Scientist: The target is a DUF5615 family PIN-like protein from Runella.

Target sequence: MIVCDENLSQRWINLLTGNGYEFFSIREHLAGISDTEVTQIAIDKNALILTEDKDFGDIVFAQNIKKVSVVLLRYNQPDYETVSQFLLATLQEHFKSEEHCFYTIIENDRTSWNQN

Starting minibinder: GPKRRFRVLIEDKDPDDPFGPKALKAYGYEIEAVSDTQVVRRAYEVVKEKGFRKDLPLFITLRQL

Predicted starting complex, target first:
Amino acid sequence: MIVCDENLSQRWINLLTGNGYEFFSIREHLAGISDTEVTQIAIDKNALILTEDKDFGDIVFAQNIKKVSVVLLRYNQPDYETVSQFLLATLQEHFKSEEHCFYTIIENDRTSWNQN
Amino acid sequence: GPKRRFRVLIEDKDPDDPFGPKALKAYGYEIEAVSDTQVVRRAYEVVKEKGFRKDLPLFITLRQL
């Protein structure tokens, strides 16, 4: 189960649909609820949270260590295919591993990498 | 297609300060791969092979170079 935060781009929801993933869209069902409420929904559903918002992902994971996993997507538009393949592979591996709560960061922004 | 390079960082973080600058355990490497699936699958294999702890927050950073 995947919980898609309110601001997740529709392209990612379409990717999940096209690949047969079960997901719950906050924007579609519960727009406007607080970050704490989104997090509790994910815990109740035994779901990971998929987000493009670093501040949201960091806060959710820090407040709920060992209870929720987060996948954070950071990318430029020209790299959409690469980020899609990383996301799909990460979801496959995550659902095989029941023993860890992961915070996975998928980055494909070369400008950010040069600031290391 | 051509091989591309990726950087992977895997960390067991302190549950009291998971976003702090230090990890309790860290393993970083670079890999050349023809597919993004191989990069991700290898990262999860490394988690198991290097003995990252089940009871700690686990961070996996995947970055294309």

All structures and binding changes here are computational predictions rather than measurements.

What does p.Asp55Gln/p.Leu58His do to the binder? Loop residue Asp55 hydrogen-bonds through backbone to target Lys66, while strand residue Leu58 touches target His100 and Phe102 and pairs with Tyr103.

Colleague: Predicted binding is reduced, so the starting design remains the parent. The mutant's placement is uncertain, but polar histidine may suit that aromatic patch poorly.

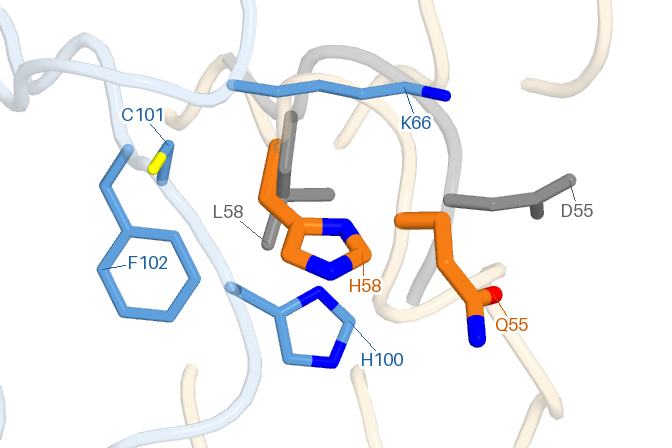
Positions 55 and 58 overlaid on the parent's pose near target Lys66 and His100–Phe102, with old side chains gray, p.Asp55Gln/p.Leu58His orange and target residues blue. Throughout, dashed lines are the polar contacts of just the one model drawn; only those that persist from model to model count as bonds in the text.

Scientist: And p.Asp36Pro/p.Phe59Leu? Helix residue Asp36 touches target Gln85 and Phe86; strand residue Phe59 touches target Phe61 and Tyr103.

Colleague: Predicted affinity increases greatly, making this the parent. Pro36 adds target Thr82, and Leu59 trades target Phe61 for Ile105. Proline may stabilize the helix start while removing charge beside an aromatic ring, though neither substitution is isolated.

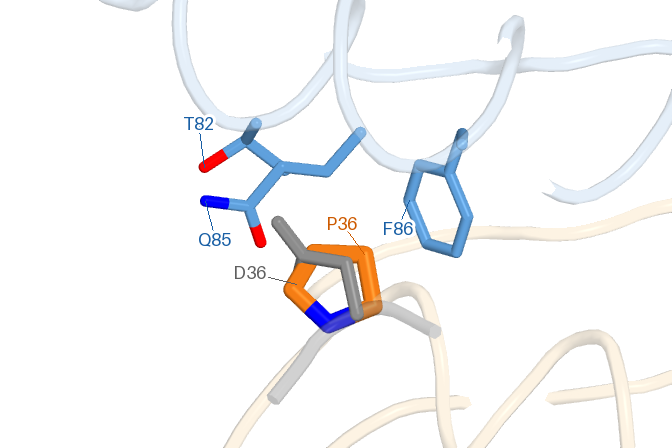
p.Asp36Pro with target Thr82, Gln85 and Phe86.

Scientist: What about p.Pro36Thr/p.Ile60Phe? Pro36 has those three contacts, and strand residue Ile60 touches target Phe102 and pairs with Tyr103 and Ile105.

Colleague: It is a much poorer predicted binder. Thr36 hydrogen-bonds to target Gln85 but leaves Thr82. Phe60 moves to target Thr104 and loses the Tyr103 backbone bond, suggesting disturbed strand pairing.

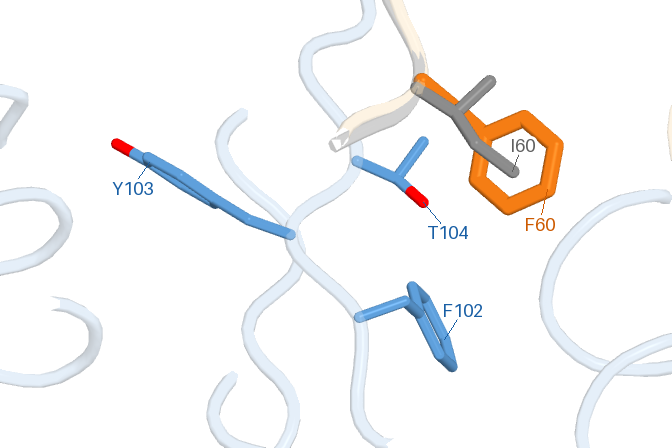
p.Ile60Phe with target Phe102, Tyr103 and Thr104.

Scientist: Take p.Phe6Leu/p.Arg41Met/p.Phe52Ile. Phe6, in the first strand, meets target Phe86. Helix residue Arg41 grazes target Gln92 and Glu93, and loop residue Phe52 grazes target His100.

Colleague: Predicted binding is sharply reduced. Leu6 contacts target Trp113 instead, Met41 skims Glu93, and Ile52 has no stable partner. Losing the aromatic pairing at Phe86 may contribute.

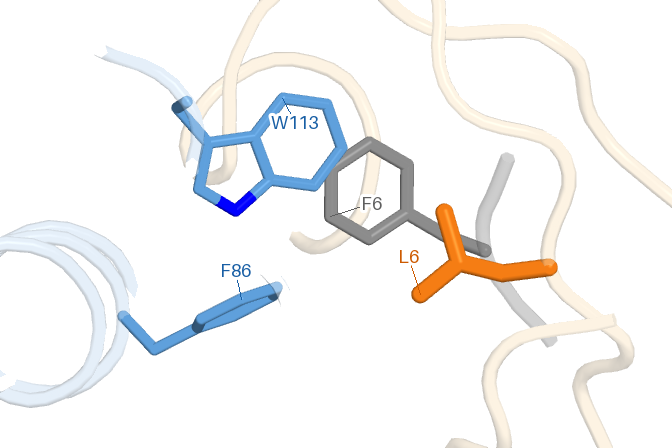
p.Phe6Leu with target Phe86 and Trp113.

Scientist: How does p.Pro18Lys/p.Pro36Ser/p.Arg41Val fare? Loop residue Pro18 rests on target Phe61 and Ala62, Pro36 sits by target Phe86, and Arg41 is peripheral.

Colleague: Predicted affinity decreases. Ser36 hydrogen-bonds to target Thr82, and Val41 stays marginal. Lys18 disengages and binder Phe19 loses three partners, so Pro18 may position that loop.

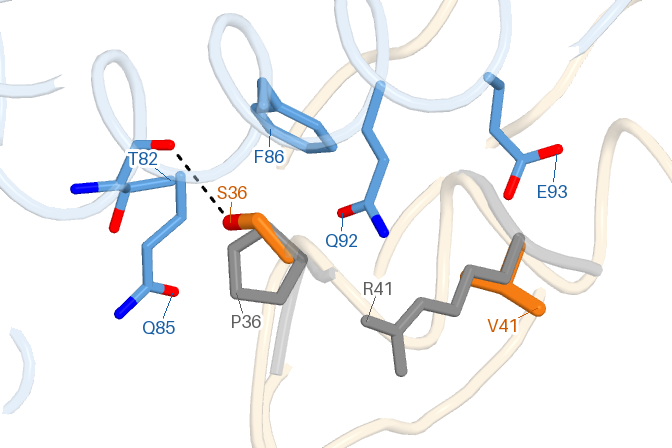
p.Pro36Ser/p.Arg41Val with target Thr82, Gln85, Phe86, Gln92 and Glu93.

Scientist: Consider p.Tyr44Leu/p.Gln64Asn. Helix residue Tyr44 spans target Glu93 and Phe102; strand residue Gln64 hydrogen-bonds to target Thr82.

Colleague: This is a poorer predicted binder. Asn64 bonds to target Ile106 and Glu107 instead, and Leu44 keeps only Glu93. Both shorter side chains may lack the necessary reach.

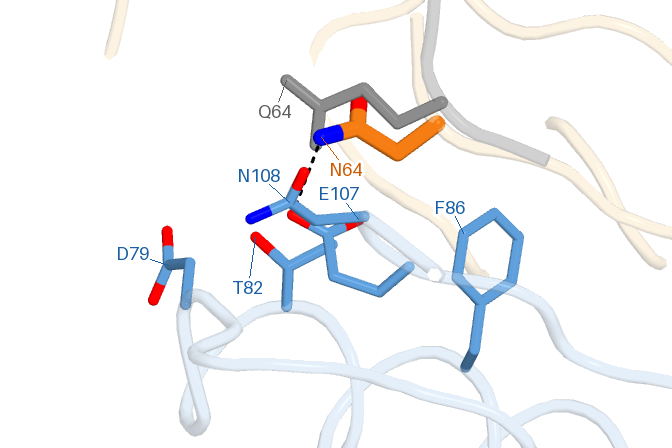
p.Gln64Asn with target Thr82, Glu107 and Asn108.

Scientist: And p.Pro36Ile/p.Val40Tyr/p.Ile60Val? Pro36 and helix residue Val40 share target Phe86, Val40 also touches Ala89 and Thr90, and Ile60 pairs with the target strand.

Colleague: Predicted binding is reduced. The binder docks differently, with Ile36 near target Asp58 and Phe61, and both Tyr40 and Val60 bonding to target Thr104. Tyrosine may be too large for valine's site.

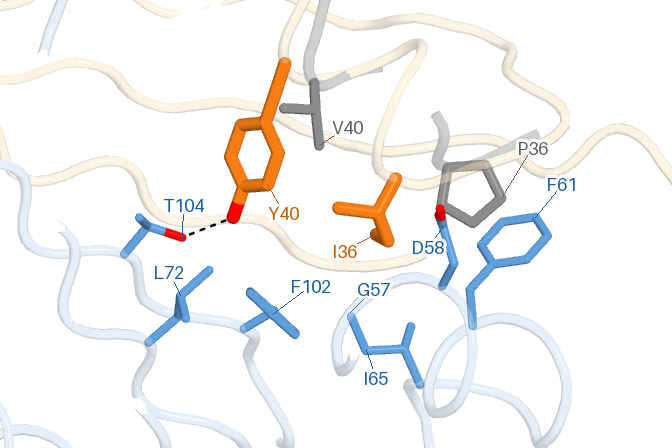
p.Pro36Ile/p.Val40Tyr near target Asp58, Phe61, Phe102 and Thr104, with the parent overlaid on the new pose.

Scientist: What of p.Arg41Met/p.Phe52Lys/p.Leu65Tyr? Arg41 and Phe52 only brush the target, as terminal Leu65 does at target Arg110.

Colleague: Predicted affinity falls. Met41 and Tyr65 graze target Glu93 and Trp113 respectively, and Lys52 holds nothing steadily. Such faint contacts don't explain the result.

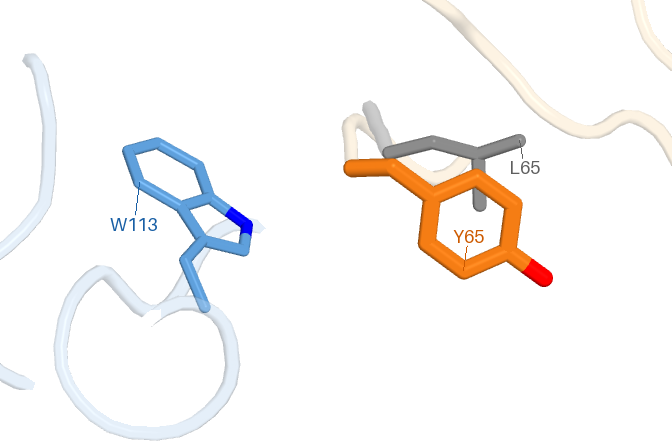
p.Leu65Tyr with target Trp113.

Scientist: Now p.Val40Ile/p.Ile60Trp. Val40 lies against the target helix, Ile60 against target Phe102.

Colleague: Predicted affinity decreases steeply. Ile40 trades target Thr90 for Glu93. Trp60 pairs with target Thr104 rather than Tyr103 and Ile105, and binder Tyr44 and Leu58 leave Phe102. Added bulk probably displaces the strand.

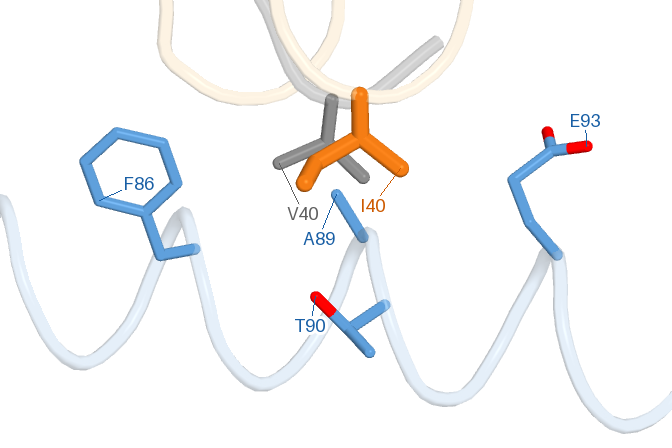
p.Val40Ile with target Phe86, Ala89, Thr90 and Glu93.

Scientist: What happens with p.Val40Leu/p.Tyr44Phe/p.Asp55Glu? Val40 touches the target helix, Tyr44 target Glu93 and Phe102, and Asp55 now just brushes target Lys66.

Colleague: Predicted binding is greatly reduced. The binder shifts and Phe44 swaps target Phe102 for Tyr103, while Leu40 keeps valine's partners and Glu55 stays marginal. These conservative substitutions leave no clear culprit.

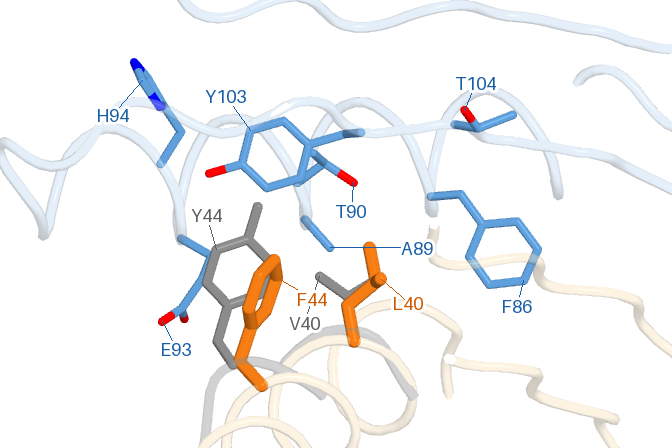
p.Val40Leu/p.Tyr44Phe with target Phe86, Ala89, Thr90, Glu93 and Tyr103.

Scientist: And p.Ser35Asp/p.Leu62Arg? Ser35, preceding the helix, grazes target Gln85. Strand residue Leu62 touches target Phe86 and pairs with Ile105 and Glu107.

Colleague: That gives a far poorer predicted binder. The pose shifts, Asp35 disengages, and Arg62 keeps Phe86 but loses both backbone bonds. Charge probably fits this hydrophobic site badly.

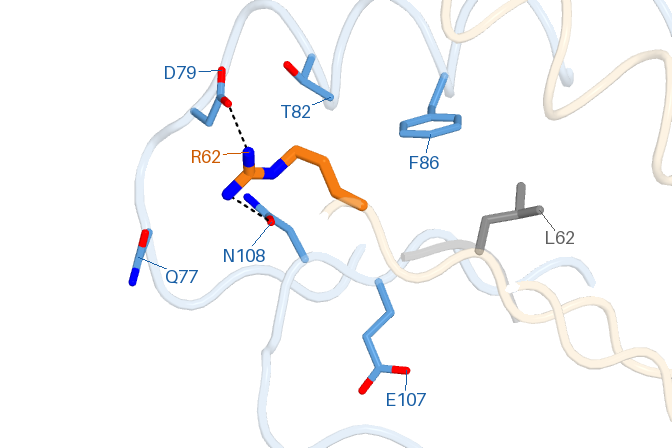
p.Leu62Arg near target Phe86 and Glu107, with the parent overlaid on the new pose.

Scientist: How about p.Val40Ile/p.Ile60Tyr, again at the contacts with the target's helix and Phe102?

Colleague: Predicted affinity drops markedly. Ile40 leaves target Phe86 and Thr90, and Tyr60 merely skims the target strand, without its backbone bonds. Every aromatic tried at 60 accompanies disrupted pairing, suggesting limited room.

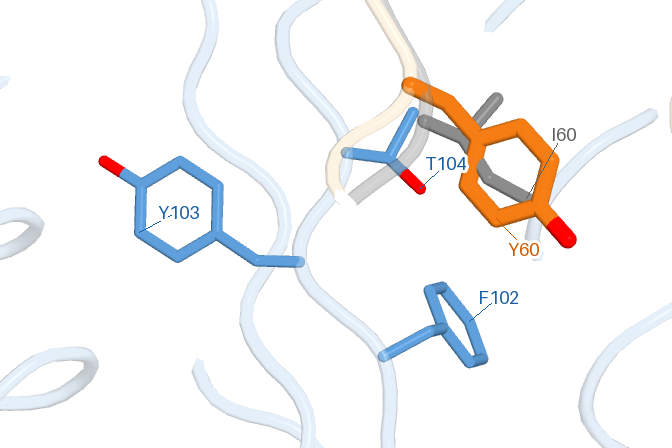
p.Ile60Tyr with target Phe102, Tyr103 and Thr104.

Scientist: Then p.Arg41Asn/p.Arg63Met? Arg41 is at the rim, and strand residue Arg63 lies against target Glu107.

Colleague: Predicted binding is strongly reduced. Asn41 has no stable contact, and in a shifted pose Met63 grazes target Glu99, His100 and Cys101. Positive charge beside Glu107 may help align the strand.

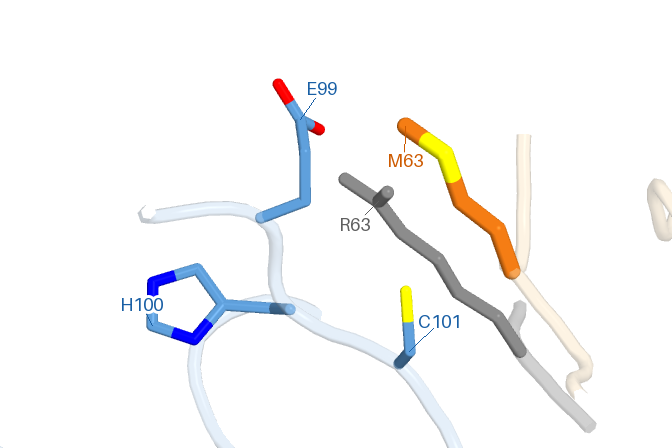
p.Arg63Met near target Glu99, His100 and Cys101, with the parent overlaid on the new pose.

Scientist: What does p.Leu58Phe/p.Arg63Ile do? Leu58 touches target His100 and Phe102, and Arg63 target Glu107.

Colleague: It makes a poorer predicted binder. Phe58 retains its backbone pairing but loses His100, and Ile63 contacts target Trp113. Again, a hydrophobic residue may be a weak substitute beside glutamate.

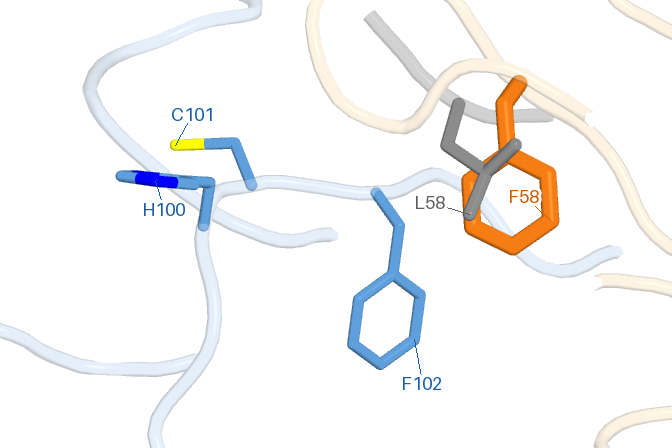
p.Leu58Phe with target His100, Cys101 and Phe102.

Scientist: Take p.Phe6Met/p.Lys54Glu/p.Leu59Ala. Phe6 meets target Phe86, loop residue Lys54 forms a salt bridge with target Glu99, and Leu59 covers target Tyr103 and Ile105.

Colleague: Predicted affinity decreases substantially. Met6 keeps Phe86, but Glu54 puts negative charge near Glu99, and Ala59 hardly reaches Tyr103. Repulsion and lost packing are both plausible causes.

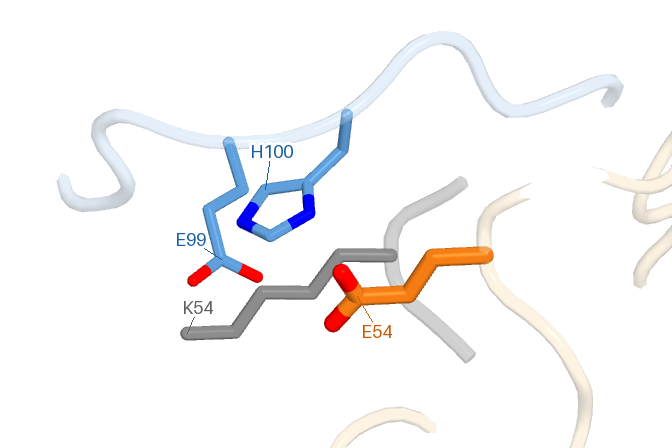
p.Lys54Glu with target Glu99 and His100.

Scientist: And p.Val40Met/p.Phe52Leu/p.Thr61Leu? Val40 sits on the target helix, Phe52 grazes target His100, and strand residue Thr61 grazes target Ile105 and Glu107.

Colleague: Predicted binding is heavily reduced. No reliable pose emerges, so the cause is uncertain, although every larger residue tried at 40 appears in a poorer predicted binder.

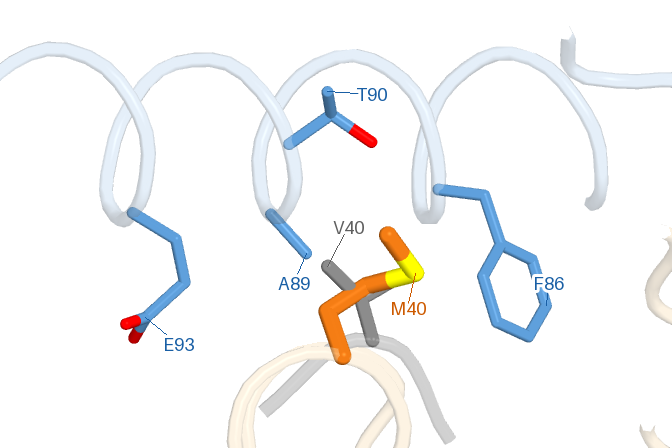
p.Val40Met with target Phe86, Ala89, Thr90 and Glu93.

Scientist: What about p.Phe52Tyr/p.Leu65Gln, where the old residues brush target His100 and Arg110 respectively?

Colleague: Predicted binding is essentially unchanged, and the parent stays. Tyr52 makes a backbone hydrogen bond with His100, while Gln65 has no steady partner. Binder Phe19 leaves target Phe61 and Tyr103 here too, so that loss alone cannot explain earlier declines.

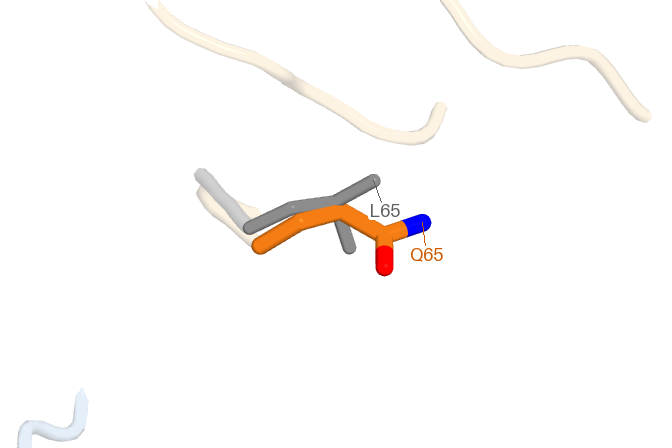
p.Leu65Gln, with no target residue close enough to draw.

Scientist: Consider p.Asp12Asn/p.Ala23Pro/p.Leu59Phe. Strand residue Asp12 and loop residue Ala23 lack stable target contacts; Leu59 touches target Tyr103 and Ile105.

Colleague: Predicted binding is improved, and this mutant becomes the parent. Restored Phe59 meets target Phe61 and Tyr103, plausibly a favorable aromatic cluster, although binder Lys54 loses its salt bridge. Asn12 and Pro23 remain off the interface but could contribute indirectly.

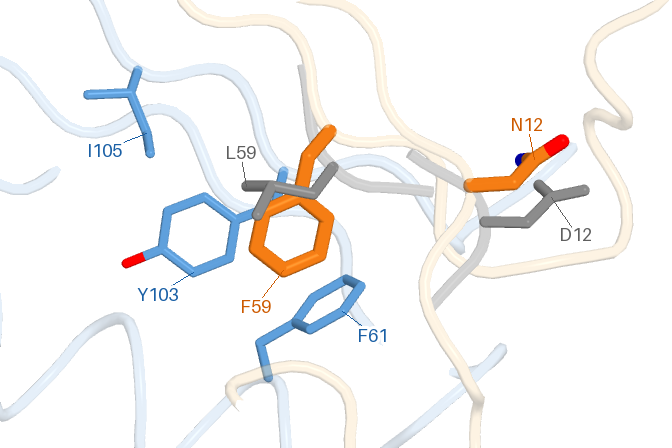
p.Asp12Asn/p.Leu59Phe with target Phe61, Tyr103 and Ile105.

Scientist: And p.Arg41Met/p.Lys54Tyr/p.Gln64Ile? Arg41 grazes target Glu93, Lys54 now touches target Phe102, and Gln64 hydrogen-bonds to target Thr82 and Asn108.

Colleague: Predicted affinity decreases. Met41 settles on Glu93, Tyr54 skims target His100, and Ile64 touches target Thr82, Val83 and Phe86. The new packing may not repay the lost hydrogen bonds.

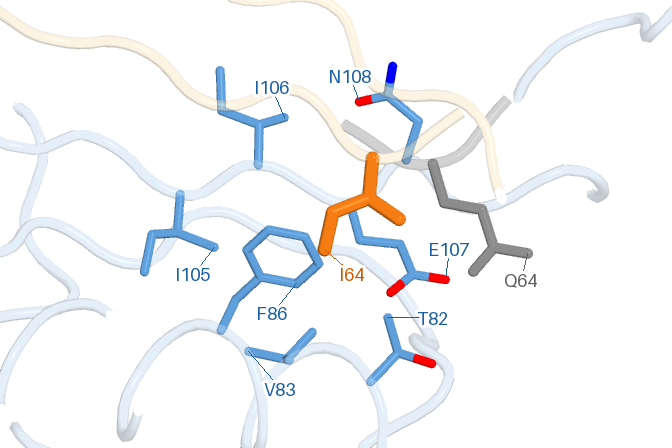
p.Gln64Ile with target Thr82, Val83, Phe86 and Asn108.

Scientist: Which design is best overall?

Colleague: The one carrying p.Asp12Asn/p.Ala23Pro/p.Asp36Pro, a far better predicted binder than the start, with a confidently modelled interface. Since Phe59 is restored, Pro36 is the likeliest source of the early gain.

Final sequence: GPKRRFRVLIENKDPDDPFGPKPLKAYGYEIEAVSPTQVVRRAYEVVKEKGFRKDLPLFITLRQL

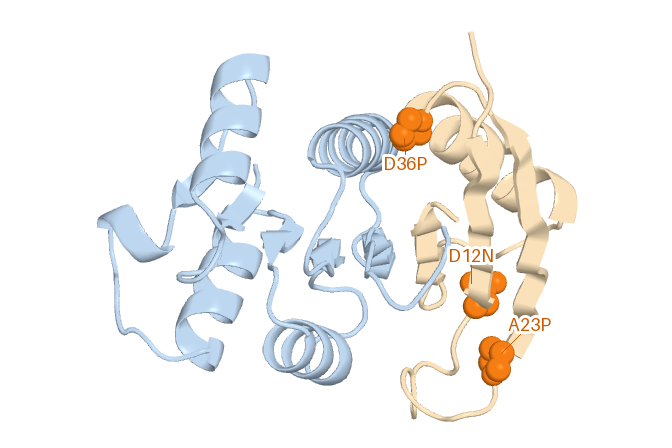
The final complex, target pale blue and binder pale orange, with side chains differing from the start as orange spheres.

Scientist: So what does this target want?

Colleague: The predictions favor a binder strand, residues 58–62, paired with target Cys101–Glu107, with leucine at 58 and 62, isoleucine at 60 and phenylalanine at 59 facing target Phe61 and Tyr103. Around target Phe86, they favor binder Phe6, Pro36 and compact Val40. At the edges, they favor binder Pro18 by target Ala62, Tyr44 by Glu93, positively charged Arg63 by Glu107, and hydrogen-bonding Gln64 by Thr82 and Asn108.

They disfavor larger side chains at binder position 40, aromatics at 60, charge at 62 and acid at 54. Because the substitutions come in groups, each preference is an inference.